The binder covers a patch of a DUF6385 domain-containing protein from Paenibacillus, where a short strand runs into a long loop and hydrophobic side chains lie among charged ones.

Target sequence: MSKKTRHCLRKGRSCLPPRCKKNGESKKPCGSNRKPASPFFSEQVFADISTTDDFIALPPQDTSNKSVYSYAVVNKGSEPVLAQVEIGPNGRDYTIDVEEVVPTGATAVVVPARFQRFTRLLVRSLNVGKPTGVTVYFQSQRAR

Starting nanobody: EVQLVESGGGLVQAGGSLRLSCVASGINASLNYMAWYRQPPGNERDWVATIINGSPDYADSVKGRFTVSRDNAKNTLYLQMNSLEPEDTATYYCWDMKREIWGQGTLVTVSS

Backbone model:
């Protein structure tokens, strides 16, 4: 039986149920651990992006179930990159929120300054005709 | 108008295989900045794989089972899915990172 971290306890109410268990019903335990399927931490990696003079847009991120998130742009190439974070409400309409130049050899963490449900990162060569290779990480924690 | 059209989804038993196709019409034949995503029923769209300049990368949950490839002569991106598990049940989408467009999706159902 019993175990576990009961959501009731986190709300500060005394709700001694526990138990979730009995006899024949197929009930799940309240808190113990079916956790393998939903990791708290998630990461997407976009490796080996060769920049162009026009922006390349990474797929939008739906942040509605994420409590914290950020992009890291790793520029191990030979030229600077311009990184632009856009935010928007519906996955189609966006505004620029944060923009940063990432010099050669640098890593920048770029975080939306304002909340909207969707965010995306765009990258381009800072200087015309001068591409670089970057790797982008999007790291997040799920809302509980 | 530029379109991506996925196909090849269907019902398959666990352990089986499927190959999905994403055909790009009226657009960039190189397919250099492409990705596959999937949306399980009732859940958000999750990244599956990316192919950038011929270099594929994969989500940990599919690594070793799924393979991205492309045929530029046919403007087609492929996702070969092997050793399918019920958790792979989802609508699968291709994404063009430079044109910022999604396809319409193709449903994959893996029965146990």

Numbering is sequential along each chain, not by an antibody scheme. Every structure here is computed, and so is every verdict on whether binding rises, falls or holds. Each candidate is built on the template, the best design so far, and compared with it.

## Position 54

What does G54S in CDR2 do for a starting design that has no reliable pose? Predicted binding is essentially unchanged. The candidate has no reliable pose either, and the template stays.

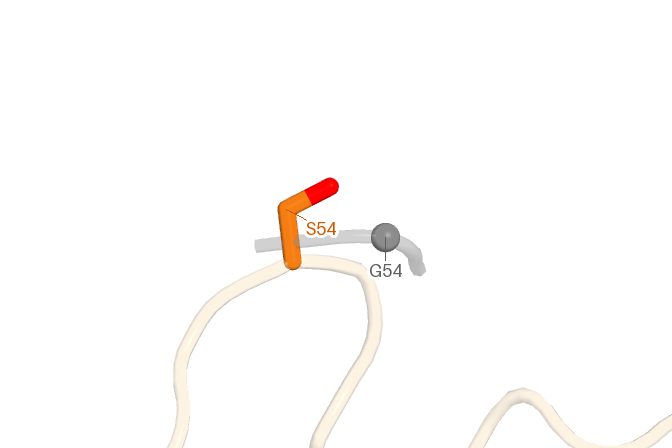
G54S has no target residue near enough to draw; close-ups show old side chains in gray, new ones in orange and target residues in blue. Here and below, any dashes link polar atoms that lie close in one sampled model; a bond that most other predictions lack is treated as absent in the text.

## Positions 55 and 98

Neither binder residue has defined contacts yet, so what follows from S55K in CDR2 and K98R in CDR3? The pair is predicted to be beneficial and becomes the template. A pose emerges, with K55 forming a salt bridge to target D48 and R98 to target D54. Charge pairing may anchor the loops, though neither mutation is tested alone.

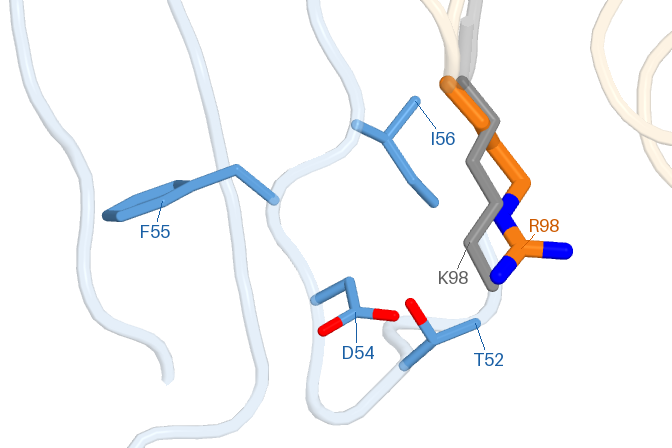
K98R with target T52, D54, F55 and I56.

## Positions 31, 50 and 55

Binder L31 makes no steady contact, T50 grazes target F46, and K55 pairs with target D48. What happens with L31V, T50N and K55N? Predicted binding is greatly improved, and all three carry forward. V31 still makes no steady contact, N50 brushes target Q44, F46 and P59, and N55 brushes target A47 and D48. Binder D57 gains a hydrogen bond to target Q44, while Y37 and W47 lose packing. The salt bridge at 55 appears dispensable, but these contacts hardly explain so large a gain.

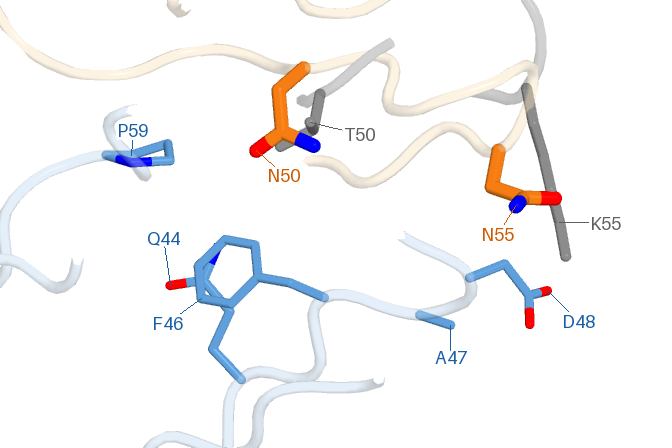
T50N and K55N with target Q44, F46, A47, D48 and P59.

## Positions 52 and 57

Binder I52 lies against target F46 and I49, and D57 hydrogen-bonds to target Q44. How do I52L and D57N fare? They are predicted to be neutral and are not kept. L52 retains isoleucine's partners, while N57 trades the hydrogen bond for packing on F46. Gains and losses elsewhere may cancel.

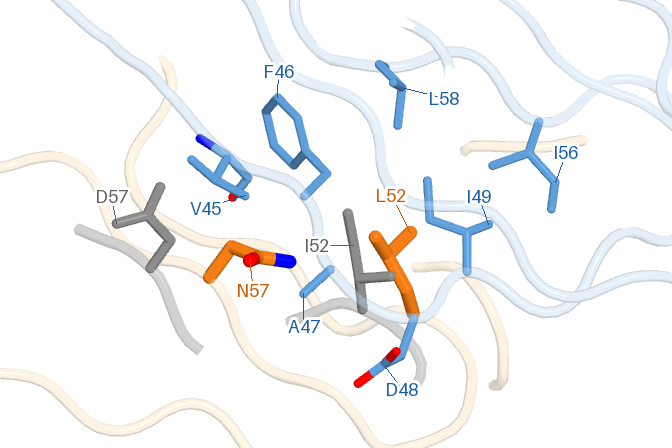
I52L and D57N with target residues including F46 and I49.

## Positions 32 and 57

What if D57N, again replacing the partner of target Q44, comes with N32K, at a CDR1 position without steady contact? This candidate scores far below the template. N57 again rests on target F46, and K32 finds no steady partner. The previous candidate tolerated D57N, so suspicion falls on the lysine, though contacts offer no explanation.

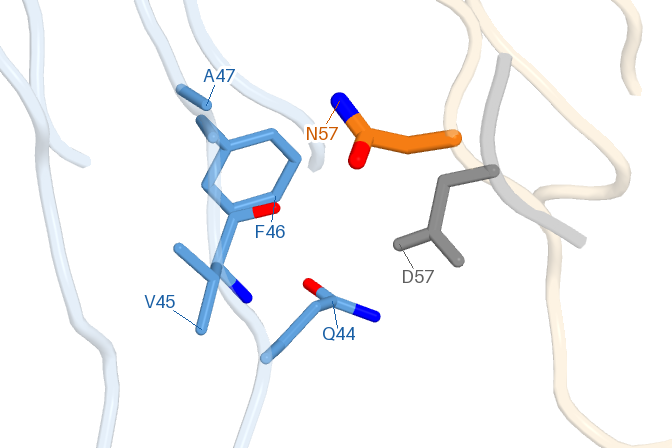
D57N with target Q44, V45, F46 and A47.

## Positions 53 and 95

Binder N53 hydrogen-bonds to the backbone of target D48, and W95 grazes target A57. What comes of N53Q with W95R? The pair is predicted to be strongly deleterious, leaving no reliable pose. Glutamine may be too long for that bond, or arginine may disturb the base of CDR3.

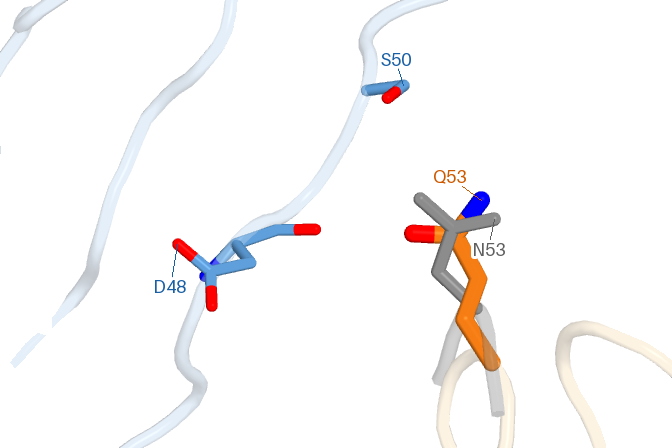
N53Q with target D48 and S50.

## Position 57

What does D57H do alone, in place of the aspartate bonded to target Q44? It gives a better predicted binder and the new template. H57 packs on target F46 and hydrogen-bonds to the backbone of target A47. Binder Y33, Y37 and W47 gain packing, while I52, N53 and M97 lose contacts. Histidine probably suits this spot by offering both a ring and a polar nitrogen.

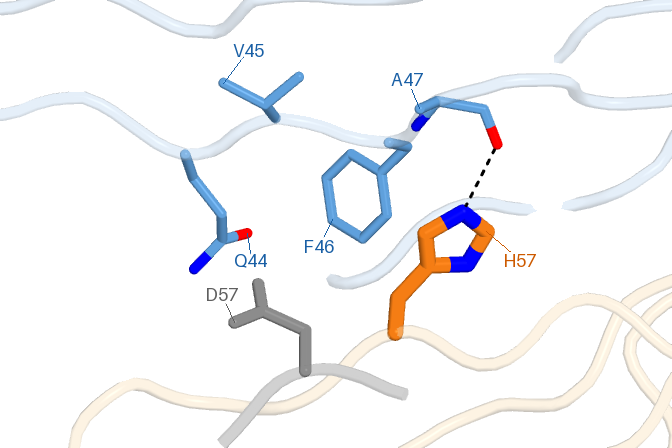
D57H with target Q44, V45, F46 and A47.

## Positions 55 and 97

Binder N55 now hydrogen-bonds to the backbone of target A47 and D48. Binder M97 rests on target I56 and L58, pairing backbone to backbone with target A57. What about N55D with M97L? Predicted binding is sharply reduced, and no reliable pose remains. Aspartate may be repelled by D48, or branched leucine may fit less well than flexible methionine.

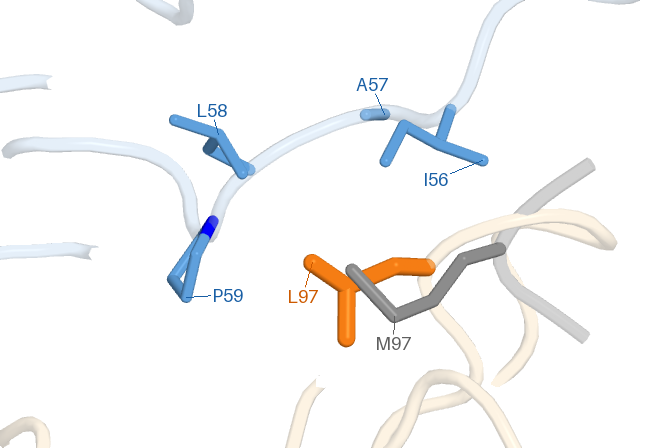
M97L with target I56, A57, L58 and P59.

## Positions 33 and 100

Binder Y33 packs on target T52 and I56, and E100 forms a salt bridge with target R120. Where do Y33W and E100M lead? They give a much poorer predicted binder, in a shifted pose. W33 keeps tyrosine's partners, M100 lies on target A57 and L122, and binder E44 switches from target R92 to K66. The lost R120 bridge may be responsible, but so may the larger ring.

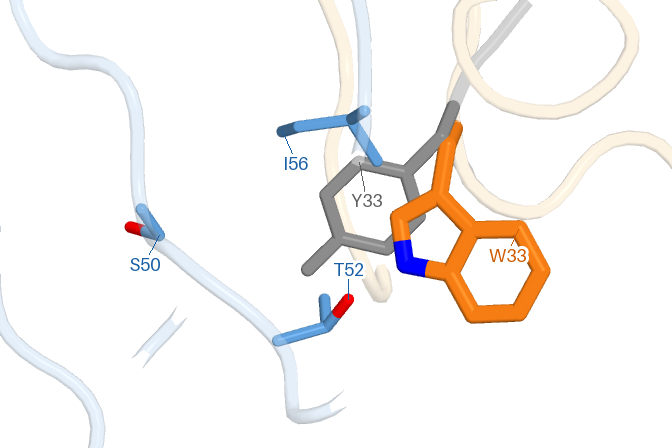
Y33W with target S50, T52 and I56.

## Positions 52 and 98

Binder I52 touches target I49, while R98 lies along target T52 and I56 and pairs with D54. What is the effect of I52V with R98Y? The candidate scores far below the template and has no reliable pose. Tyrosine cannot form the salt bridge and valine has less reach, so either could contribute.

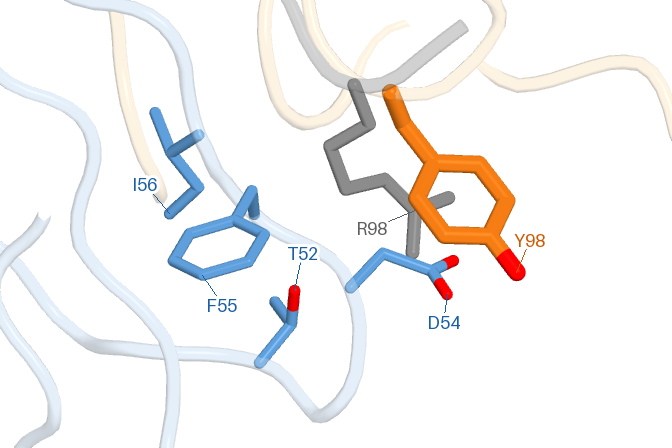
R98Y, laid onto the template's pose, with target T52, D54, F55 and I56.

## Positions 33 and 50

Binder Y33 rests on target T52 and I56, and N50 skims target F46 and P59. How do Y33F and N50S compare? Predicted binding is greatly reduced. F33 keeps the same partners, and S50 grazes only P59. So small a change in contacts leaves the drop unexplained.

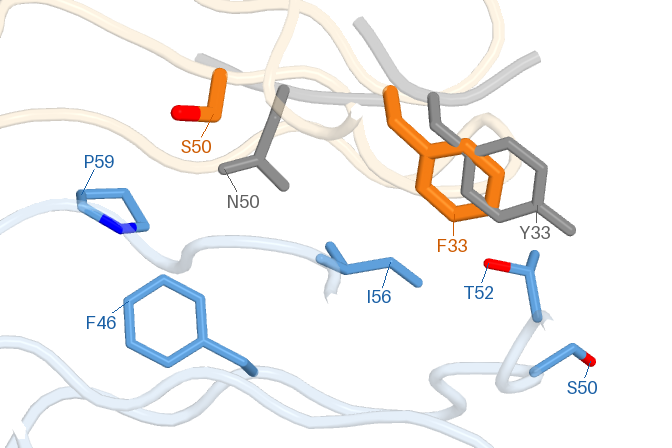
Y33F and N50S with target F46, S50, T52, I56 and P59.

## Position 50

What about N50D alone, at that same light contact with target F46 and P59? It is predicted to be strongly deleterious, although D50 brushes the same residues. Shape hardly changes, so the likely cost is a negative charge partly shielded from water beside nonpolar groups.

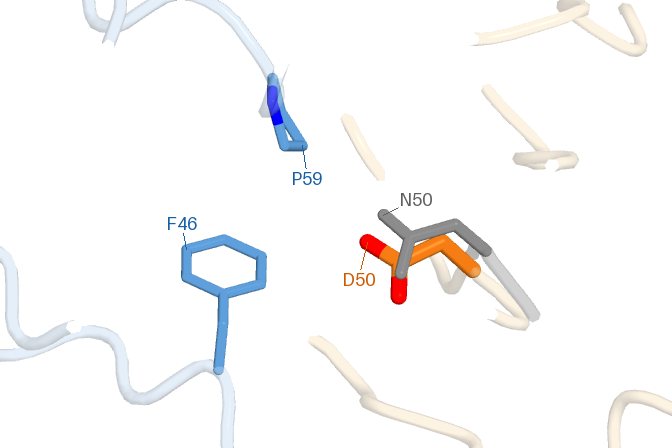
N50D with target F46 and P59.

## Positions 33 and 55

Binder Y33 covers target T52 and I56, and N55 bonds to the backbone of target A47 and D48. What do Y33T and N55Y bring? Predicted binding is about unchanged, so the template stays. T33 touches only I56, while Y55 packs on A47 and D48 and hydrogen-bonds to D48. Both may be tolerated, or one may offset the other.

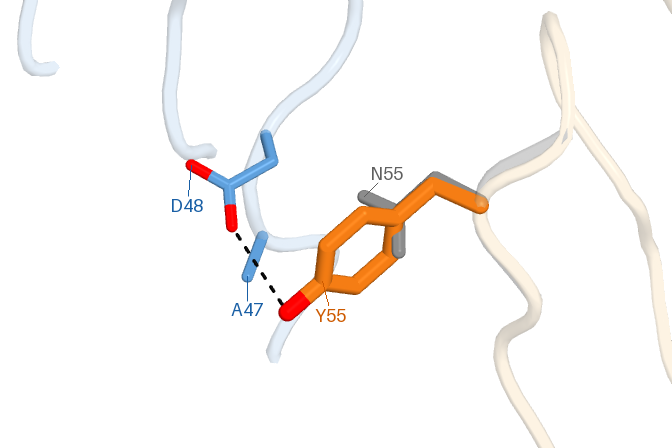
N55Y with target A47 and D48, the template laid onto the new pose.

## Positions 50, 98 and 100

Binder N50 grazes target F46 and P59, while R98 and E100 pair with target D54 and R120. What results from N50T, R98Q and E100I? The candidate is a far poorer predicted binder. T50 packs on target F46, Q98 only skims target T52, F55 and I56, and I100 rests on target A57. Both salt bridges vanish, as does binder E44's with target R92, and the added packing apparently cannot compensate.

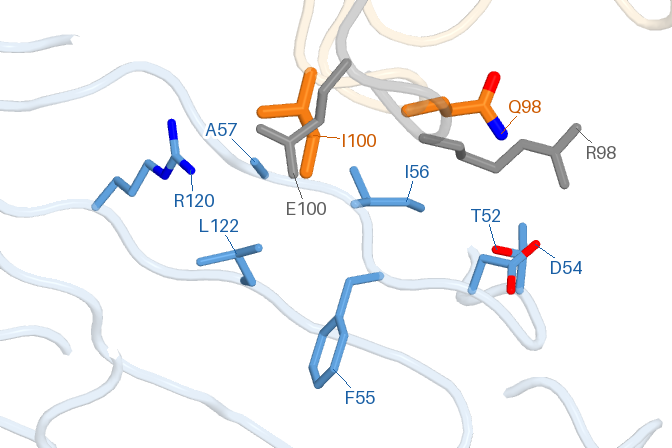
R98Q and E100I with target residues including D54, A57 and R120.

## Positions 57, 95 and 98

Binder H57 engages target F46 and A47, W95 grazes target R120, and R98 pairs with target D54. What happens with H57Q, W95T and R98K? Together they score far below the template. Q57 bonds to the backbone of target V45 instead, T95 has no steady contact, and K98 packs on target T52, D54 and I56 without a salt bridge. Any of these changes could contribute.

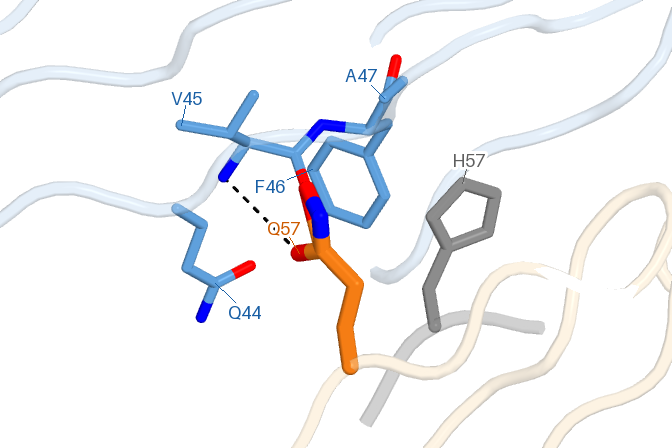
H57Q with target Q44, V45, F46 and A47.

## What the target wants

The best design carries L31V, T50N, S55N, D57H and K98R. It is a far better predicted binder than the start, with a confidently modelled interface.

Final sequence: EVQLVESGGGLVQAGGSLRLSCVASGINASVNYMAWYRQPPGNERDWVANIINGNPHYADSVKGRFTVSRDNAKNTLYLQMNSLEPEDTATYYCWDMRREIWGQGTLVTVSS

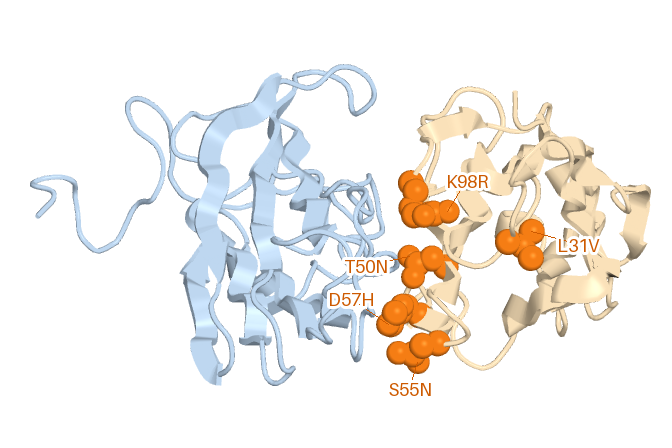
The final complex, with the target pale blue, the binder pale orange and side chains that differ from the start as orange spheres.

The predictions favor histidine at binder position 57, against target F46 and the A47 backbone, and uncharged asparagine rather than aspartate at 50. Single mutations support these two choices.

The remaining preferences are inferred from combined mutations and modelled contacts. Binder M97, Y33 and I52 supply packing on target L58, I56 and I49, while framework W47 and Y37 cover target F46, P59 and P60. Binder R98, E100 and E44 complement the charges of target D54, R120 and R92. Position 55 appears to suit an uncharged hydrogen-bonding side chain, asparagine or possibly tyrosine.

The predictions argue against negative charge at 50 and, less certainly, against aspartate at 55, lysine at 32, and replacing W95, M97, R98 or E100.